Mutations in a minibinder against a TlpA family protein disulfide reductase

Target, a TlpA family protein disulfide reductase from the Bacteroidota/Chlorobiota group: MNRFYLLALAGLVLAGCQTDASPSADSPLVEVEDATELIDHVIEEGNEITVLNFWATWCGPCRIEFPDLKAFDEEMEGQGVEVRFVSVDDGEMMPQVREFLNEQGVTERSFVSPDNTMLAGQLHPMYGASLPVTFVVDAEGIVRGAHLGVITKDRLAEMVQGVRDGTLDITTQI

Starting minibinder, 72 residues: REERREKMREFYREYIEKYGDEMRPYLEMLFRYVGGSPEFYGERREFYQQMNPEEQKLFVEMMYDFRRFMRR

The predicted pose of the binder on its target:
């Protein structure tokens, strides 16, 4: 059973886990059950564009690309573009997730979907458990761009600009 | 759980009514894997890859329509 569509796993585990969660001093982690809940948070934040980066602590290439994603996020500060990290690590790995995010200087909230390695596949049919994967999502929660594998700051900038210009739109193959 | 299933059935009916019976295999594929285990995602990817580009566009649009519908 996945975290698809709001209900499946959540009730009792969340009630128990909210008291067991040891808050990081710095990086808030928000647990999401599925892509619908993740996108609800994206929409709530109200950014023009949200870059969702799917990663895990066991994913070497994910860790390699992190500085470029952070550099991009810093360059876009105040411009309506935010990067948000989404971990699909097992629930027991949350301390390592927090430690890595703290080491990378991530101070804004991050998302976690424990034991849900297929979360990216809920956003687009070509994606599943392969990491890293990066989505460019608009203010309405629509995935407009996607990139499988290690991404550079320059490539991400091209994708975001293309979404803004209307020259890149995965839903219309532009 | 039962409310979610009813809402999914409502989407199915409205989508068929609006776009026609030819959408049935795509809706059935969507619903088979929406709440399913990871073992079914390979079948969904393979099904998608065998579509022509226009069918692929329509399937992705259907996924977005579904997400918007379920958020209401």
């Amino acid at each position: 059973m996945n975290r698809f569509y709001l209900l499946a796993l959540a009730g009792l585990v969340l009630a128990g886990c909210q008291t067991d969660a040891s808050p990081s001093a710095d990086s808030p982690l928000v647990e999401v059950e599925d892509a619908t809940e993740l996108i609800d948070h994206v929409i709530e934040e109200g950014n023009e564009i949200t870059v969702l980066n799917f990663w895990a602590t066991w994913c070497g290439p994910c860790r390699i690309e992190f500085p470029d994603l952070k550099a991009f996020d810093e360059e876009m500060e105040g411009q309506g573009v935010e990067v948000r990290f989404v971990s699909v690590d097992d629930g027991e790995m949350m301390p390592q997730v927090r430690e890595f995010l703290n080491e990378q200087g991530v101070t804004e909230r991050s998302f976690v979907s424990p034991d849900n390695t297929m979360l990216a596949g809920q956003l687009h049919p070509m994606y599943g458990a392969s990491l890293p994967v990066t989505f460019v999502v608009d203010a309405e929660g629509i995935v407009r761009g996607a990139h499988l594998g290690v991404i550079t700051k320059d490539r991400l900038a091209e994708m975001v600009q293309g979404v803004r210009d209307g020259t890149l739109d995965i839903t219309t193959q532009i | 759980r039962e409310e979610r299933r009813e809402k999914m059935r409502e989407f199915y009916r409205e989508y068929i009514e609006k776009y026609g019976d030819e959408m049935r295999p795509y809706l059935e594929m969507l619903f088979r894997y929406v709440g399913g285990s990871p073992e079914f995602y390979g079948e969904r990817r393979e099904f998608y890859q065998q579509m022509n580009p226009e069918e692929q566009k329509l399937f992705v649009e259907m996924m977005y329509d579904f997400r918007r519908f379920m958020r209401r």

The target site comprised helical residues (A35, T36, I39, D40, I43, E44, M118, G121–L123, I170 and T171) and loop residues (D34, H124–G128 and E140–V143). The starting design could not be placed on the target with confidence. All structures and outcomes here are model predictions, and none was tested experimentally. Mutations always refer to the binder, and each round was built on and compared with the best design so far.

Round 1. Y33→I and V34→Y, in helix 2, were predicted to improve binding greatly and were kept. A defined complex emerged, with I33 resting against target Q122 and hydrogen-bonding to it through its own backbone. Y34 lay against target D34, A35, T36 and Q122 and hydrogen-bonded to the Q122 backbone. The pair appeared to anchor helix 2, although their contributions could not be separated.

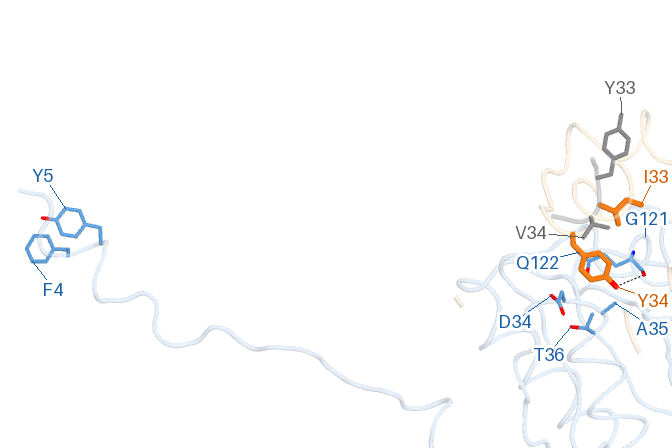
Y33→I and V34→Y near target D34–T36 and Q122, with old side chains gray, new ones orange and target residues blue. In every panel, a dashed line is a polar contact in that particular model; the text goes by what most predictions agree on, which may be fewer bonds.

Round 2. Y64→N, in helix 4, ranked better and was carried forward. Both side chains touched target I142, so the contacts did not explain the gain. A small polar residue may have fitted more easily beside this loop.

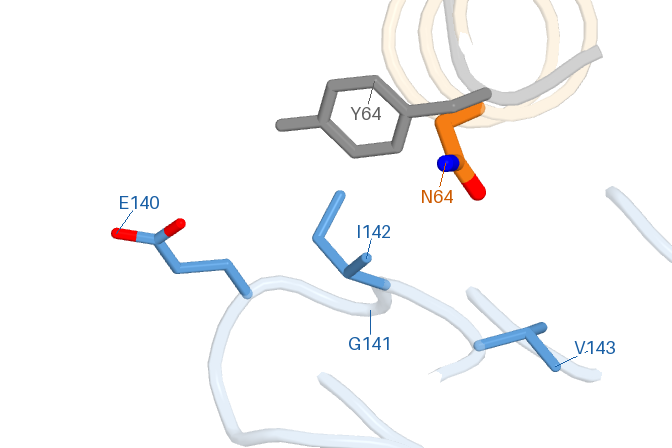
Y64→N beside target E140–V143.

Round 3. R45→W, in helix 3, was predicted to impair binding severely and was discarded. Tryptophan met target M126 as arginine had, and binder Y41 gained contact with target A129. No lost contact accounted for the result, but a rigid, uncharged ring may have suited this position less than a flexible basic chain.

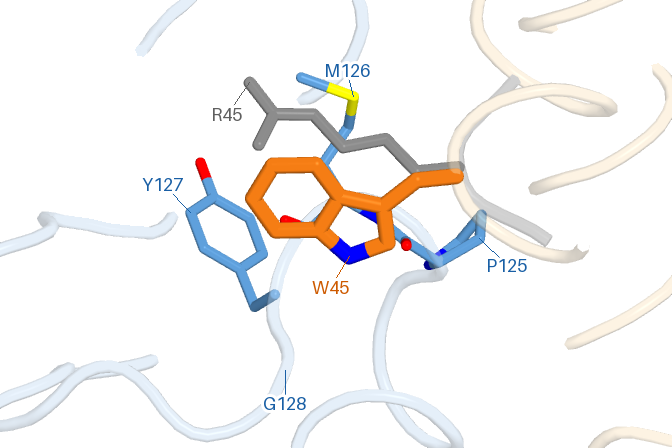
R45→W beside target P125–G128.

Round 4. With R4→N, in helix 1, predicted affinity was lower, and arginine stayed. R4 had formed a salt bridge with target D34 and a hydrogen bond to T36. Asparagine, short and neutral, made no lasting contact, probably lacking both reach and charge. Binder V60 also lost contact with target T171.

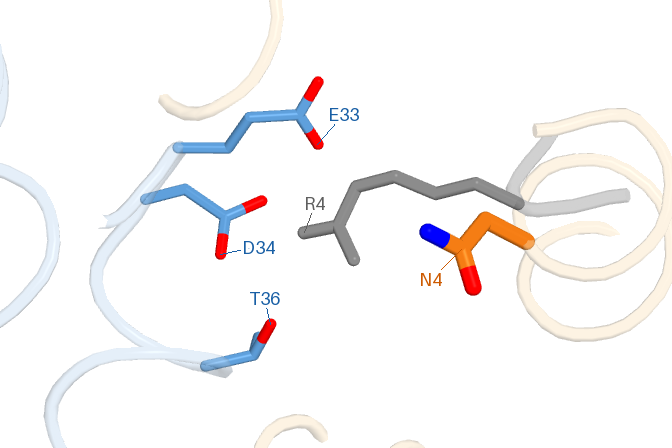
R4→N near target E33, D34 and T36.

Round 5. Y34→G with R45→K ranked far worse and was dropped. The binder could no longer be placed reliably. Glycine removed the ring that had spanned target D34–T36 and Q122, and it tends to weaken helices. It was thus a likelier cause than the conservative change beside target M126.

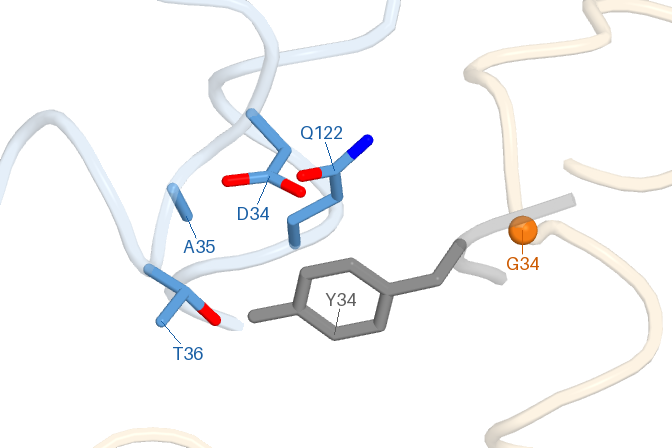
Y34→G near target D34–T36 and Q122.

Round 6. P38→T, in a loop, and K57→R, in helix 4, left predicted binding essentially unchanged and were not adopted. Threonine took over proline's contact with target M118, while arginine, like lysine, only grazed target T171.

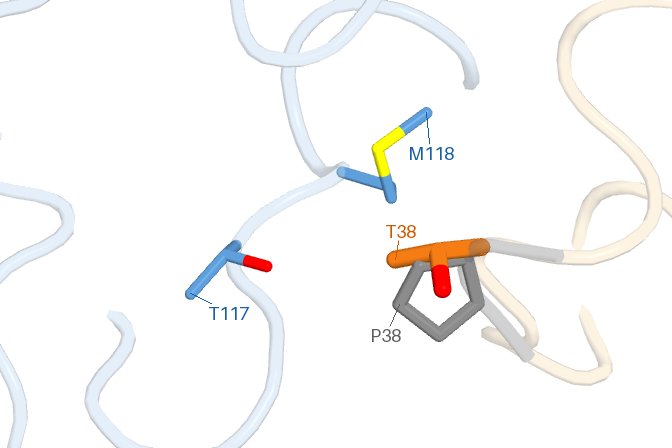
P38→T beside target T117 and M118.

Round 7. I33→L with F66→R was predicted to destabilize the complex strongly and was rejected. No dependable binding arrangement remained. Leucine altered the shape presented to target Q122, and arginine put a charge where a helix 4 ring had rested on target T36. Either could have been responsible.

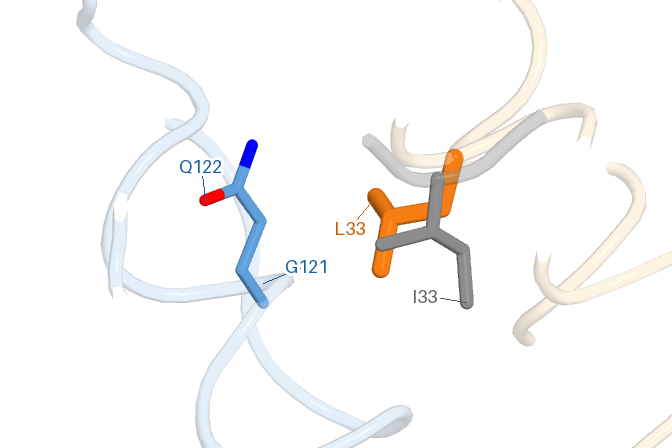
I33→L near target G121 and Q122.

Round 8. Y34→N was predicted to diminish binding, so tyrosine was retained. Asparagine hydrogen-bonded to target Q122 through its own backbone but lost the ring's packing. Binder M63 and F66 also lost contact with target Q122 and T36, respectively, suggesting that the ring helped seat helix 4.

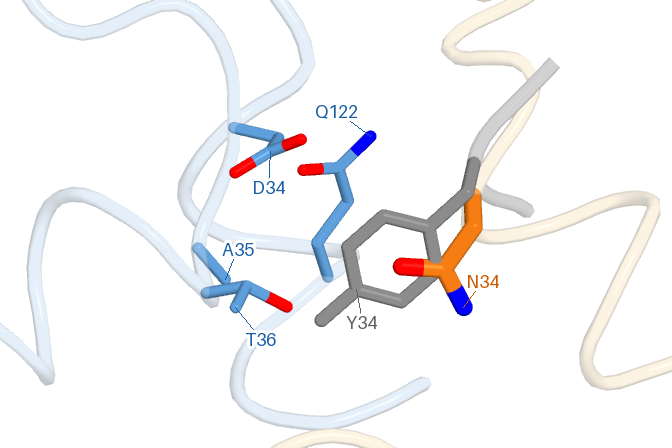
Y34→N near target D34–T36 and Q122.

Round 9. F66→M with R67→W ranked much worse and was set aside. The binder's position became uncertain. R67 had lain along target A35, T36, I39 and L123 while hydrogen-bonding to the Q122 backbone, an arrangement that a bulky indole would probably struggle to copy. Losing the F66 ring at target T36 may also have mattered.

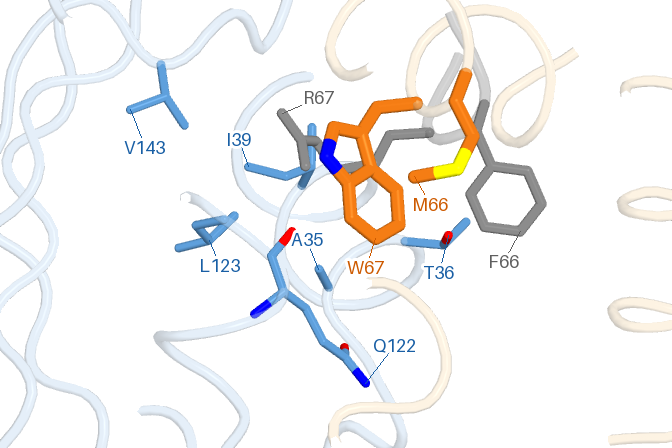
F66→M and R67→W near target A35, T36, I39, Q122 and L123.

Round 10. Predicted affinity was lower with F59→T, in helix 4, and it was not kept. Phenylalanine had packed against target P125, as aromatic rings often do with proline, whereas the smaller threonine hardly reached it. Contacts of binder P38 with target M118 and binder R71 with target D40 also disappeared.

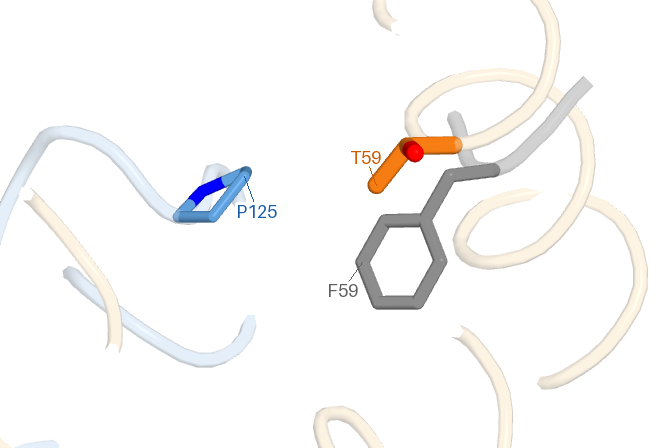
F59→T beside target P125.

Round 11. Y34→F, P38→E and R44→Q together ranked worse and were discarded. F34 preserved the ring's packing but lacked the hydrogen bond to the target Q122 backbone. In helix 3, Q44 still hydrogen-bonded to the target P125 backbone but lost arginine's packing there and its bond to the Y127 backbone. E38 touched target M118 and A129 and hydrogen-bonded to T117, which apparently did not offset these losses.

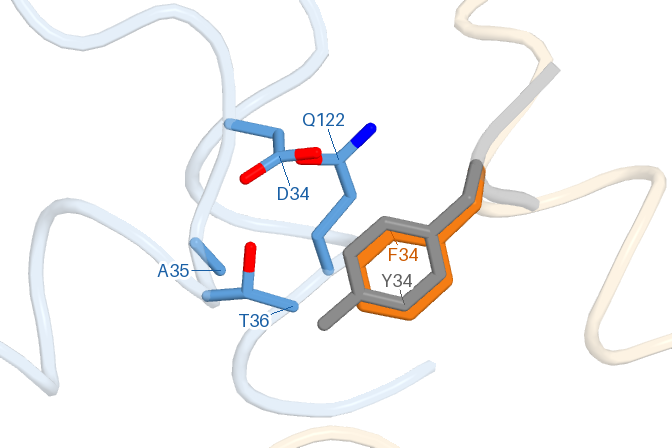
Y34→F near target D34–T36 and Q122.

Round 12. F66→L and M70→L, in helix 4, were predicted to impair binding greatly and were rejected. L70 still reached target T36, but L66 did not. Binder Y34 also lost its packing against target A35 and T36 and its bond to the Q122 backbone, so the original pair may have supported that tyrosine.

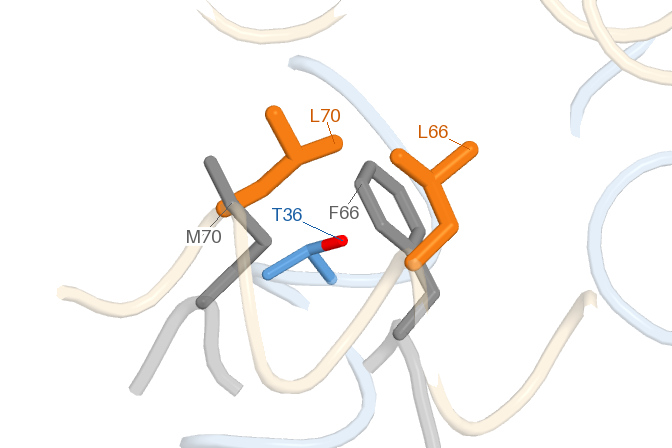
F66→L and M70→L beside target T36.

Round 13. R67→Y was predicted to destabilize the complex markedly, and arginine remained. Tyrosine kept contact with target A35 and T36 and the bond to the Q122 backbone, but missed I39 and L123. Binder V60 and M63 lost contact with target T171 and Q122, respectively. Arginine's long, flexible chain therefore seemed to matter beyond its hydrogen bonding.

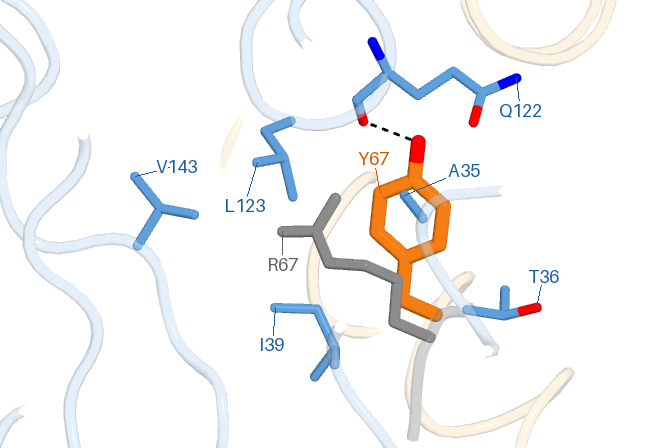
R67→Y near target A35, T36, I39, Q122 and L123.

Round 14. R4→N, I33→Y and Q49→Y ranked far worse and were dropped. No reliable complex was modelled. The set removed the salt bridge to target D34, already costly alone, and placed rings at positions that had touched target Q122 and M126. Position 33 thereby reverted to its starting residue, though its share of the loss was unresolved.

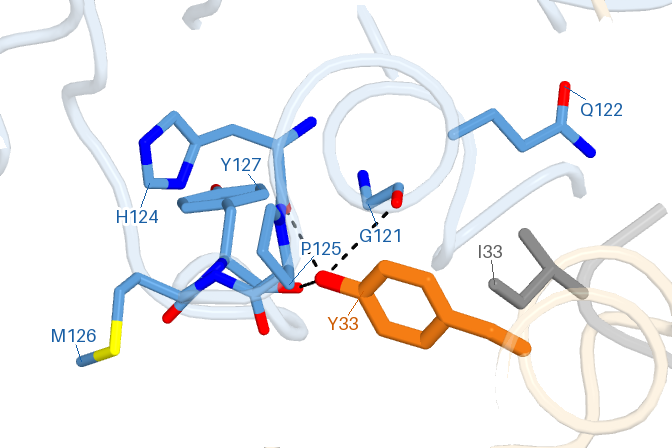
I33→Y near target G121, Q122 and H124–Y127.

Round 15. Predicted affinity was much lower with Q49→F, in helix 3, and R68→G, in helix 4, and neither was kept. F49 lost glutamine's contact with target M126, and G68 lost a marginal one with target I142. These losses seemed small for the effect, and glycine may also have loosened the helix.

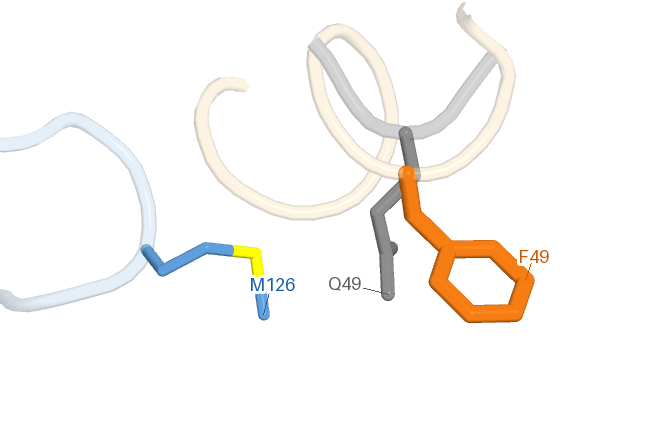
Q49→F beside target M126.

Round 16. Y41→L and R45→K, in helix 3, with E61→D, in helix 4, were predicted to boost binding and were carried forward. L41 kept contact with target M118 but gave up Y127 and G128. K45 still met target M126, and position 61 remained without a stable contact. Elsewhere, binder N64 gained a hydrogen bond to the target V143 backbone, and binder R68 gained a salt bridge and a backbone hydrogen bond with target E140. Helix 4 may have settled more favorably, but no single mutation could be credited. The tolerance of K45 also pointed to G34 as the problem in round 5.

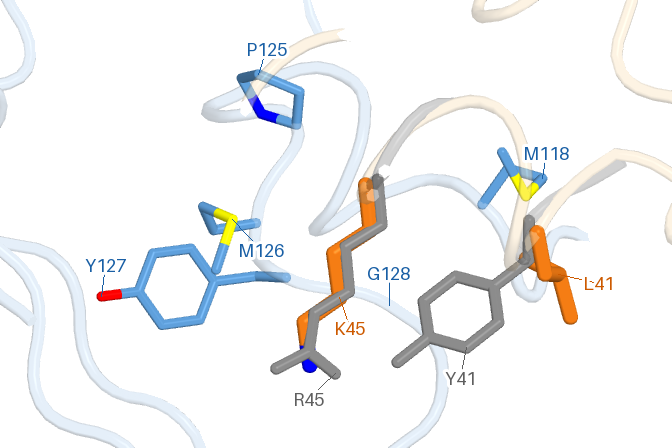
Y41→L and R45→K near target M118 and P125–G128.

Round 17. Y34→N with L41→F ranked far worse and was rejected. N34 only brushed target Q122, while F41 extended from target M118 to M126, Y127 and G128. Binder R4 and R44 lost hydrogen bonds to target T36 and the P125 backbone, respectively, and binder M63 lost contact with Q122. Extra packing at position 41 apparently could not replace the tyrosine.

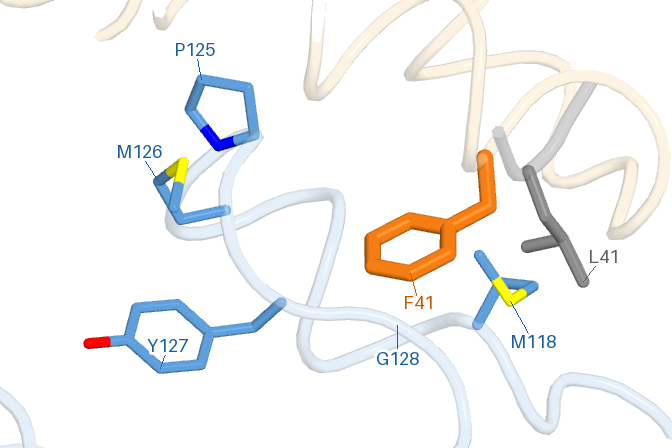
L41→F near target M118 and P125–G128.

Round 18. R4→N was predicted to diminish binding and was not adopted. As in round 4, the salt bridge to target D34 and the hydrogen bond to T36 vanished. This time, binder R68 also lost its salt bridge with target E140, suggesting that R4 helped orient the whole binder.

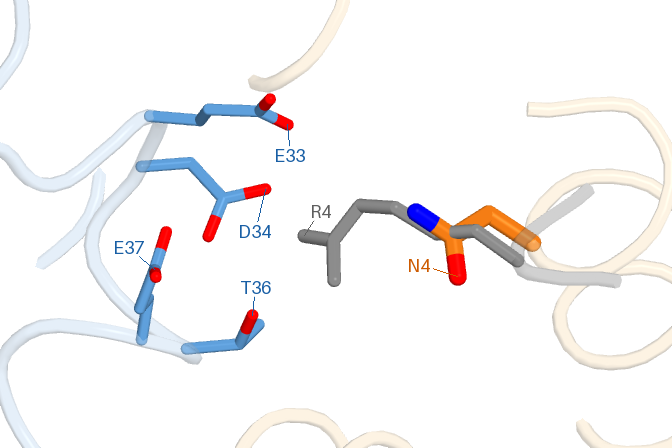
R4→N near target D34, T36 and E37.

The best design came from round 16 and carried Y33→I, V34→Y, Y41→L, R45→K, E61→D and Y64→N. It ranked far better than the start and had a confidently predicted interface.

Final sequence: REERREKMREFYREYIEKYGDEMRPYLEMLFRIYGGSPEFLGERKEFYQQMNPEEQKLFVDMMNDFRRFMRR

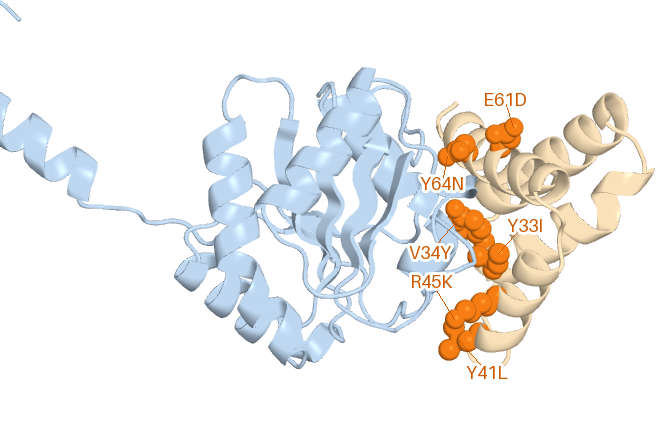
The final complex, with the target pale blue, the binder pale orange and side chains that differ from the start as orange spheres.

The predictions favored a binder that gripped target D34–T36 and Q122 from several sides. Binder Y34 supplied a ring and a hydrogen bond, with I33 alongside. R67 supplied a long chain reaching target I39 and L123, and F66 and M70 covered T36. Basic residues matched the target's acidic groups, with binder R4 at D34, R68 at E140 and R71 at D40.

Along target M118 and the H124–Y127 loop, the favored design combined packing from binder L41, K45, Y48, Q49, F59 and M63 with hydrogen bonds from R44 and Y48. The small polar N64 suited target I142 and V143.

The predictions argued against shrinking binder residues 4, 34 or 59, and against tryptophan at 45 or tyrosine at 67. Replacements at 33, 44, 49, 66, 68 and 70 also fared poorly after the complex had formed, but were tested only in combinations, so those preferences were less certain.